The target is a bacterial multi-ubiquitin domain-containing protein.

Target sequence: MEHKNDSSKDHGNGHNKVYVIVVNGREKEWNKKEISFKEVVILAFGSYQENNRTCYTVTYTRGNNHKPQGSMVVGDTIRIKHKMIFNVTATDKS

Starting nanobody, numbered sequentially along the chain: QVQLVEYGGGSVQAGGYLRLSCVASGSTSSIIFMGWYRQAPGKERELVASILNDVGISYADSVKGRFTISRDNAKNTVYLQMNSLKPEDTAVYYCAALVEGRGFYRYWGQGTQVTVSS

The predicted pose of the binder on its target:
Amino acid sequence: MEHKNDSSKDHGNGHNKVYVIVVNGREKEWNKKEISFKEVVILAFGSYQENNRTCYTVTYTRGNNHKPQGSMVVGDTIRIKHKMIFNVTATDKS
Amino acid sequence: QVQLVEYGGGSVQAGGYLRLSCVASGSTSSIIFMGWYRQAPGKERELVASILNDVGISYADSVKGRFTISRDNAKNTVYLQMNSLKPEDTAVYYCAALVEGRGFYRYWGQGTQVTVSS
Repeated sequence: MEHKNDSSKDHGNGHNKVYVIVVNGREKEWNKKEISFKEVVILAFGSYQENNRTCYTVTYTRGNNHKPQGSMVVGDTIRIKHKMIFNVTATDKS
Repeated sequence: QVQLVEYGGGSVQAGGYLRLSCVASGSTSSIIFMGWYRQAPGKERELVASILNDVGISYADSVKGRFTISRDNAKNTVYLQMNSLKPEDTAVYYCAALVEGRGFYRYWGQGTQVTVSS
């Protein structure tokens, strides 16, 4: 019984799985089944402005079968899928 | 308040390796993001590697497969193992942390020079 412990192989337990998701065109490793609005924004920009001058828009595609595409609002947490794609923009109120 | 200090910079020949560490002190329990950026002369500061909430790991394409980021939460320290170093990796390397409190605050270290000679 050789190579049954290959690191790429899922042993039937999803919480051991490392996901790859795409945020603004760049692949990110993510080792949790869920991601929050704030986490997506921080993956995209490396920061999060919690003031009333910055608005974030988060959309996704290649989501789960129940909602394969959509948007997130502040406070949302969603289940992810391998190679799920997020697009994040920041708009300053001026 | 969070203070960041980088260690492990220096000069090496191409193909060599270095390990950077960044020690965080102060109010460290609210750190949600730690990462390494670098800035070569005349270039913009760029993200090299980061850890978000101990679950999200990101690498720049130019270092993927050669650099590894890790974190020791007991020591409030983030490491960057840099293997197969190339002259183009020459830069000042900065540790950064994002702290969640009443707002989000980003803190920077002073930077450590990495020089890779051919």

All structures and binding effects here are model predictions, not experimental findings.

## Mutant 1: three loops

The first mutant was F33->Y/L52->Y/F104->M. In the starting design, our first baseline, the binder's F33 lay against target I42 and G46, L52 against W30, E39, I42 and L43, and F104 against K38, Y48 and E50. In silico, the changes lowered affinity, and no reliable pose emerged. Tyrosine may have been too bulky for L52's largely hydrophobic niche.

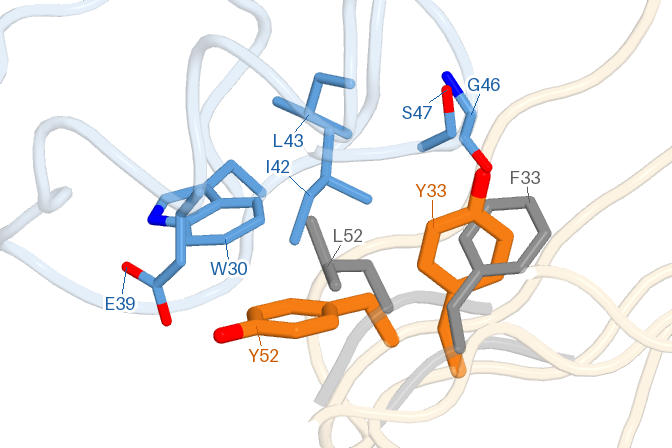
L52->Y and F33->Y overlaid on the baseline pose near target W30, I42, L43 and G46, with old side chains gray, new ones orange and target residues blue. In every panel, a dashed line is a polar contact in that particular model; the text counts only contacts that most of the models share.

## Mutant 2: positions 52 and 104

L52->N/F104->Y added polar groups where the binder met target W30, I42 and L43 on one side and Y48 on the other. The predicted outcome was a loss of affinity, with the binding geometry unresolved. Burying an amide among hydrophobic side chains is costly, making N52 a plausible but unproven cause.

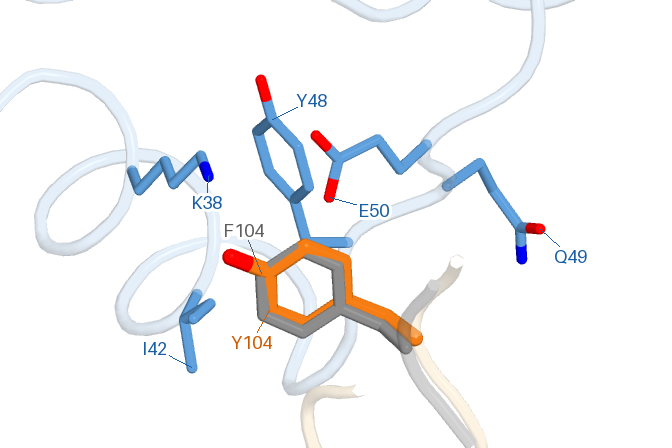
F104->Y overlaid on the baseline pose beside target K38, Y48 and E50.

## Mutant 3: three hydroxyls

F33->Y/L98->S/F104->Y changed both of the binder's phenylalanines at the interface, along with L98, which rested on target I42. The computed binding call was a loss, and the mutant could not be placed with confidence. Serine probably left I42 less well covered, though the tyrosines may have contributed.

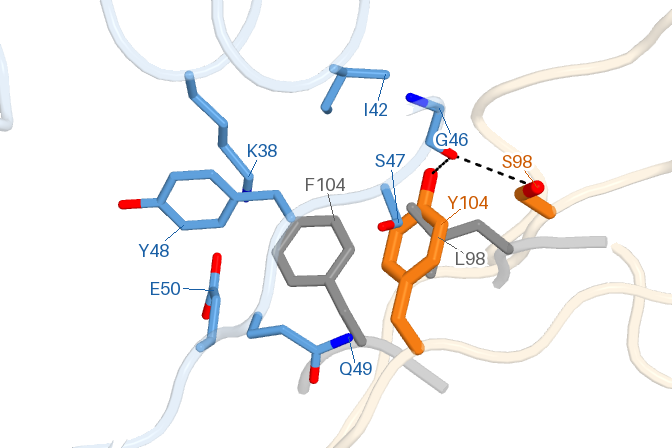
F104->Y and L98->S near target K38, I42 and Y48.

## Mutant 4: position 100

E100->G removed the CDR3 glutamate that formed a salt bridge with target K38. With this change, the binder was expected to bind worse, and its pose was uncertain. Glycine both deletes the charge and loosens the backbone, and either could have hurt.

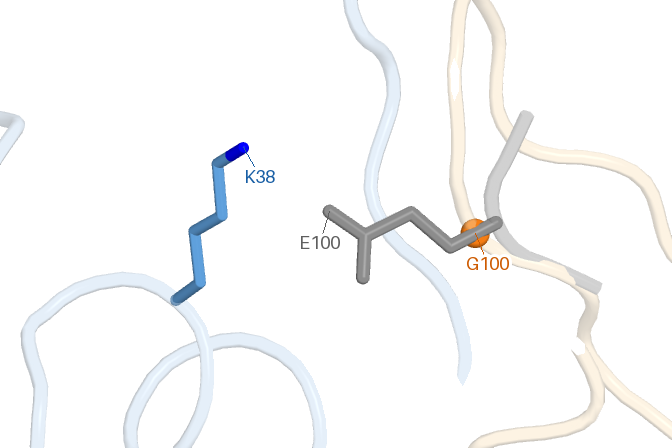
E100->G overlaid on the baseline pose opposite target K38.

## Mutant 5: along CDR2

L52->Q/V55->H/S58->Y altered L52's hydrophobic contact and two neighbors. The binder's V55 touched target W30, N31 and K32, with a backbone hydrogen bond to N31, while S58 hydrogen-bonded to K28. The mutant was predicted to stick less well than the baseline. It had no dependable pose, but larger side chains may have crowded the target's strand edge.

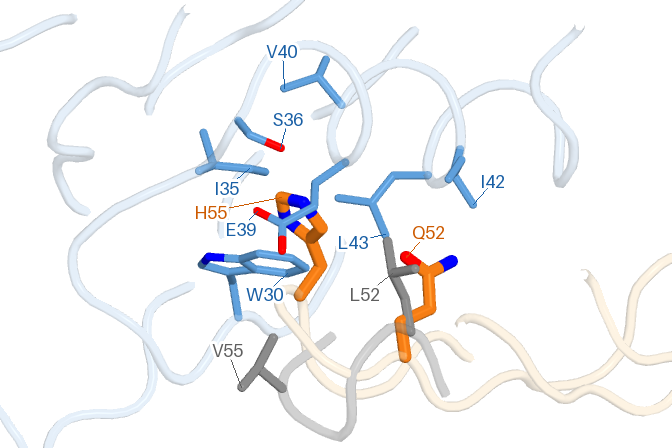
L52->Q and V55->H overlaid on the baseline pose near target W30, E39, I42 and L43.

## Mutant 6: positions 55 and 102

V55->M/R102->H lengthened the side chain beside target W30 and K32 and replaced an arginine that only grazed target E50. The modelled interface was likely worse than the baseline's, with no clear pose. Methionine may have fitted poorly, or the arginine's charge may have been useful near E50.

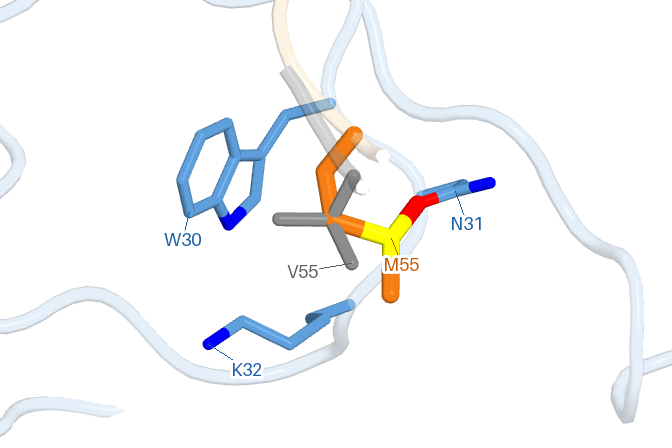
V55->M beside target W30, N31 and K32.

## Mutant 7: two CDR3 side chains

L98->I/F104->Y reshaped the leucine on target I42 and added a hydroxyl to the ring against K38, Y48 and E50. In silico, affinity stayed about the same, so the baseline was kept. The pose remained uncertain, but both changes preserved approximate size and character, which may explain the tolerance.

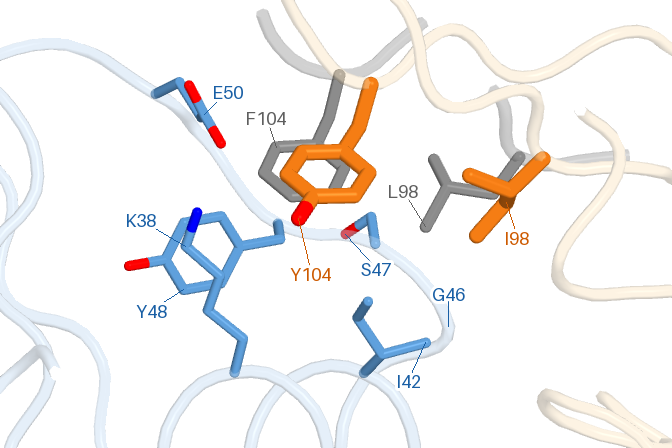
F104->Y and L98->I near target K38, I42 and Y48.

## Mutant 8: two threonines

N53->T/L98->T replaced the binder's hydrogen-bond partner for target E39 and its leucine on I42. The prediction was a loss of affinity, without a trustworthy pose. Threonine is shorter than either residue and may have failed to reach one or both partners.

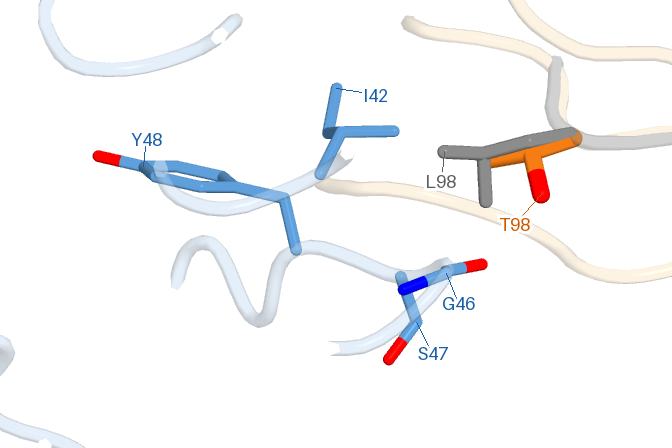
L98->T overlaid on the baseline pose near target I42 and S47.

## Mutant 9: position 54

D54->L made a CDR2 residue hydrophobic where it had only brushed target N31. The computed call was a loss, and no convincing pose appeared. So faint a contact does not explain the result, though aspartate often stabilizes tight turns.

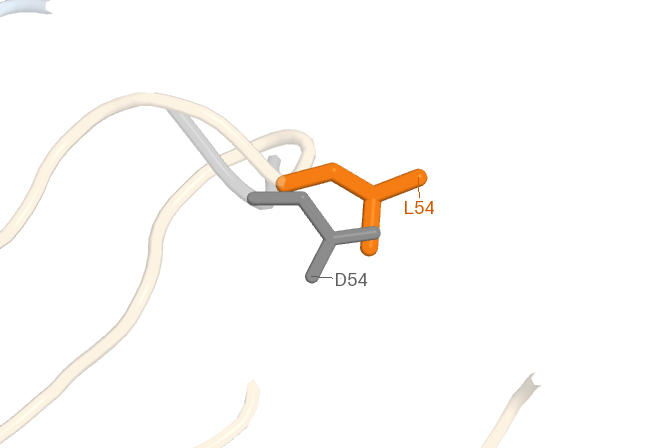
D54->L, with no target residue close enough to be drawn.

## Mutant 10: position 33

F33->Q swapped the CDR1 ring over target I42 and G46 for a polar side chain. The binder was expected to bind worse, and its placement was unclear. Since this change came alone, it suggested that the patch prefers a nonpolar partner.

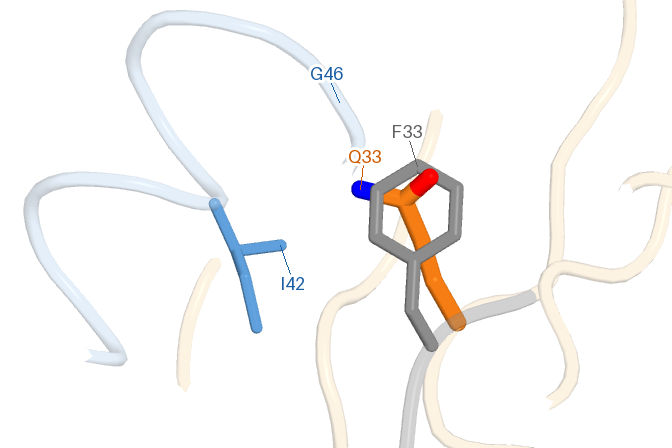
F33->Q beside target I42 and G46.

## Mutant 11: positions 55 and 104

V55->S/F104->Y shrank the valine against target W30, N31 and K32 and added a hydroxyl to the ring near K38. This mutant was predicted to stick far better and became the baseline.

The binder's Y104 hydrogen-bonded to target K38 while still lying on Y48 and E50. S55 kept the backbone bond to N31 and contact with W30 and K32, although N53 lost its bond to target E39. The new bond to K38 may have helped, but Y104 had brought no gain in earlier combinations, so neither change could take sole credit.

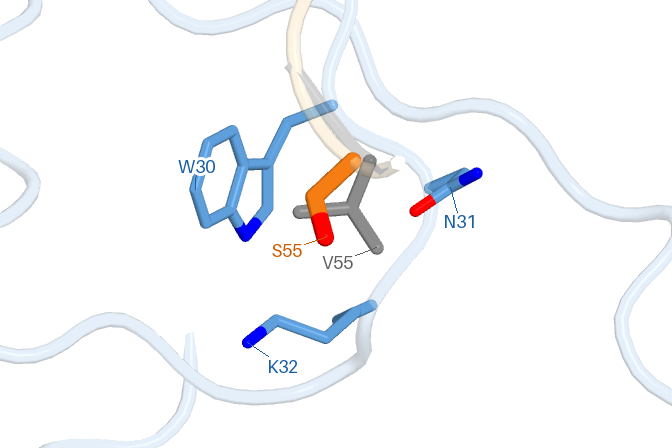
V55->S beside target W30, N31 and K32.

## Mutant 12: positions 33, 55 and 105

F33->L/S55->V/Y105->K trimmed the ring over target I42 and G46, restored valine beside W30 and K32, and replaced a tyrosine with no lasting target contact. The modelled interface was likely better, and all three changes were carried forward.

Binder L33 touched only G46, V55 regained packing on N31, and I57 settled against target E29. K105 made no consistent contact, and Y104 lost its bond to K38. A closer fit along the target strand may have helped, and neither the serine nor that bond appeared essential.

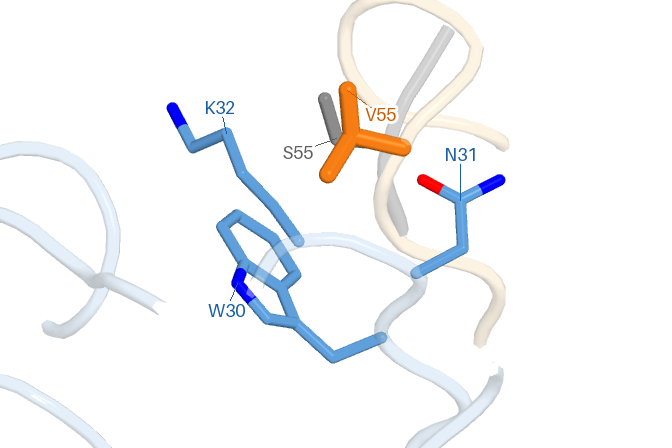
S55->V beside target W30, N31 and K32.

## Mutant 13: positions 32 and 106

I32->P/R106->N changed an isoleucine that skimmed target I42 and an arginine that hydrogen-bonded to the backbone of target G46. In silico, the pair raised affinity, giving a new baseline.

N106 kept the bond to G46, while P32 had no stable target contact. Binder L33 now reached target I42, and Y104 leaned on K38. Proline may have stiffened CDR1, or the shorter asparagine may have made the same bond with less loss of flexibility.

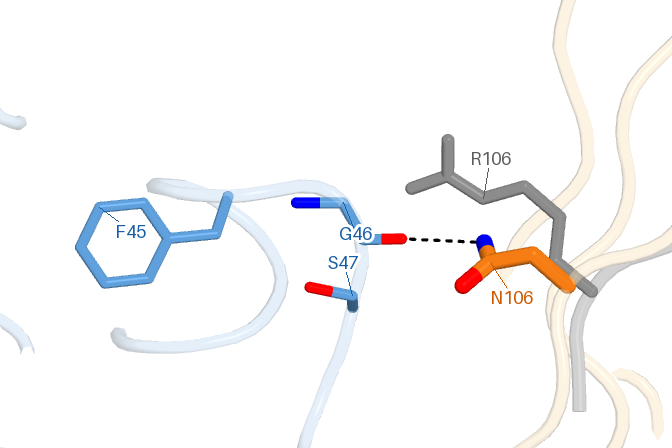
R106->N near target F45, G46 and S47.

## Mutant 14: positions 56, 58 and 98

G56->K/S58->W/L98->R enlarged a glycine that grazed target E29 and W30, the serine bonded to K28, and the leucine now touching I42 and S47. The predicted outcome was a large loss of affinity, with no credible pose. Crowding along the strand or a charge against I42 could each have been responsible.

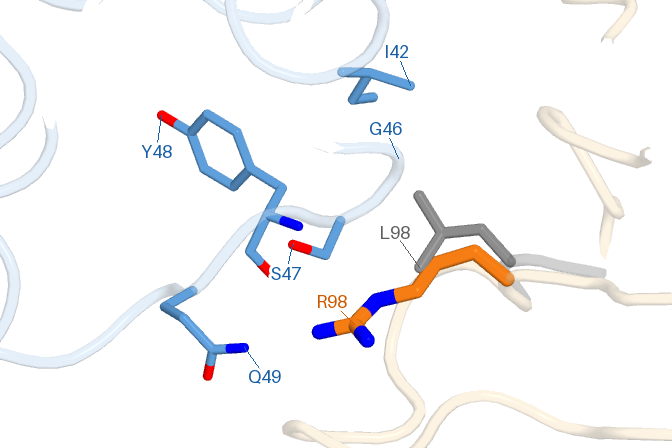
L98->R overlaid on the baseline pose near target I42, S47 and Y48.

## Mutant 15: positions 52, 103 and 104

L52->V/G103->H/Y104->L shortened the leucine among target W30, E39, I42 and L43, replaced a glycine at the edge of E50, and removed the ring against K38, Y48 and E50. The computed call was a heavy loss, and the pose was unresolved. Two packing sites probably suffered together, and histidine may also have strained CDR3.

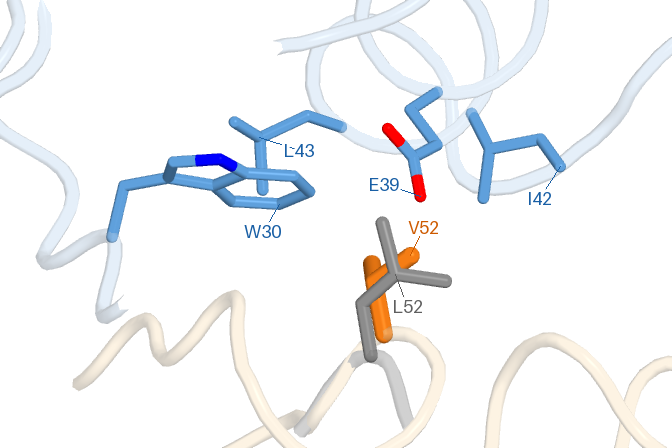
L52->V among target W30, E39, I42 and L43.

## Mutant 16: position 57

I57->Y changed a binder residue whose backbone hydrogen-bonded to that of target E29. With tyrosine in place, the binder was expected to bind better, and this became the baseline.

Y57 kept the backbone bond and packed against E29, while N53 recovered its bond to target E39. The broad ring likely covered the glutamate's nonpolar stem and steadied CDR2 against the strand.

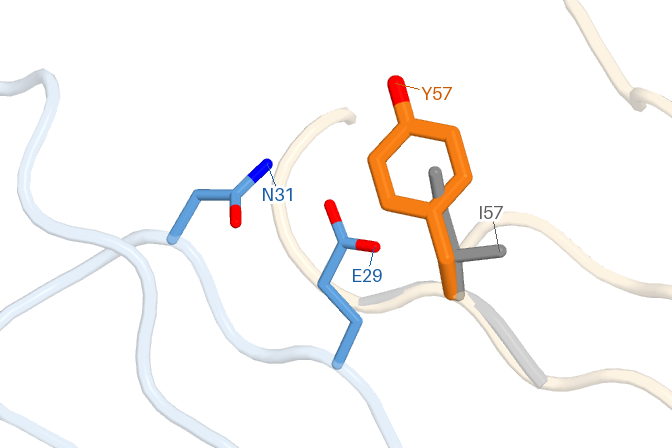
I57->Y beside target E29 and N31.

## Mutant 17: positions 33, 57 and 106

L33->F/Y57->I/N106->Q restored two starting residues, over target I42 and G46 and beside E29, and lengthened the asparagine bonded to G46. The mutant was predicted to stick far less well than the baseline.

F33 touched the same residues as leucine had, but I57 lost the packing on E29, and Q106 only brushed G46 and S47. Binder N53 also let go of target E39, while Y104 gained contact with I42. Losing the tyrosine probably explained part of the drop. Glutamine's missing bond may have reflected geometry rather than length alone, since arginine had managed it.

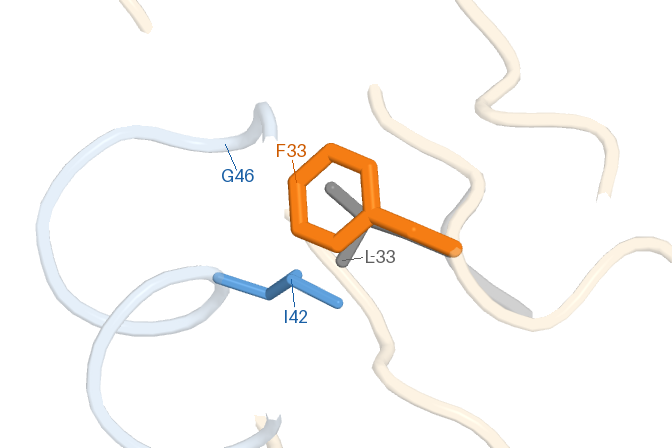
L33->F beside target I42 and G46.

## Mutant 18: position 56

G56->R put a long, charged side chain on a CDR2 residue that lightly touched target E29 and W30. The modelled interface was likely far worse, and no firm pose emerged. Despite the nearby glutamate, both mutants with a positive charge here fared badly, suggesting a need for glycine's small size or backbone freedom.

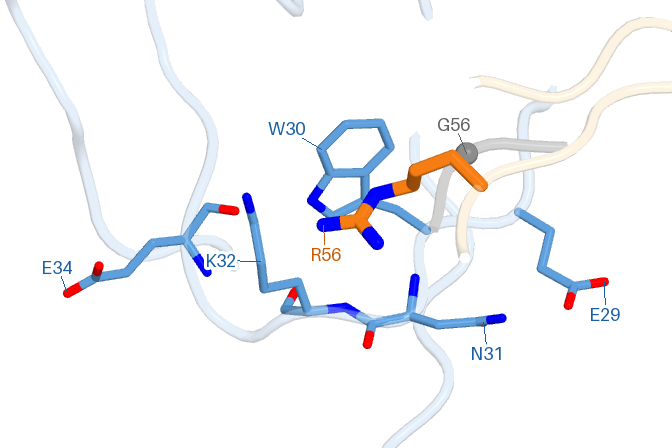
G56->R overlaid on the baseline pose near target E29, W30, N31 and K32.

## What this target wants

The best design was mutant 16, carrying I32->P/F33->L/I57->Y/F104->Y/Y105->K/R106->N. It was predicted to bind far better than the start, with a confidently modelled interface.

Final sequence: QVQLVEYGGGSVQAGGYLRLSCVASGSTSSIPLMGWYRQAPGKERELVASILNDVGYSYADSVKGRFTISRDNAKNTVYLQMNSLKPEDTAVYYCAALVEGRGYKNYWGQGTQVTVSS

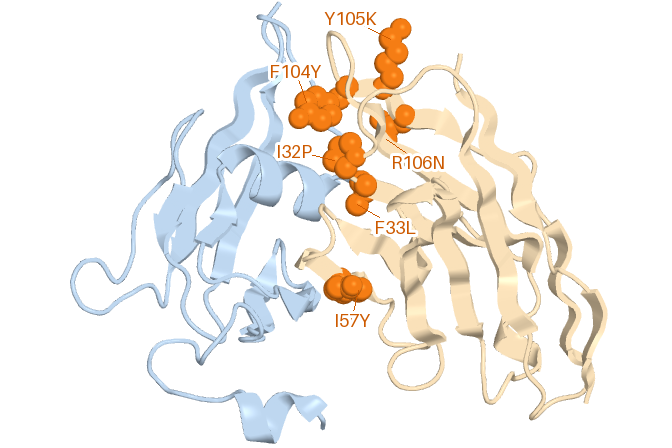
The final complex, with the target pale blue, the binder pale orange and side chains that differ from the start as orange spheres.

The predictions favored nonpolar cover for the target's helix around I42 and L43, supplied by leucines at binder positions 33, 52 and 98. Every mutant that replaced L52 did worse, though none changed it alone.

Along the target's strand and the adjoining loop, they favored CDR2 backbone bonds from position 55 to N31 and from 57 to E29. A small valine or serine suited 55, and tyrosine at 57 was the one gain traced to a single change. Binder N53 and S58 added hydrogen bonds to target E39 and K28.

In CDR3, the favored pattern was an aromatic ring at 104, tyrosine in the best design, against target K38, Y48 and E50, and an asparagine at 106 bonded to the backbone of G46.

The predictions argued against polar replacements at binder positions 33, 52 and 98, and against bulk at 55, 56 and 58, although much of that evidence came from combined changes. They also favored keeping D54, G56 and E100: none was a main contact in the final model, yet replacing each alone lowered predicted affinity.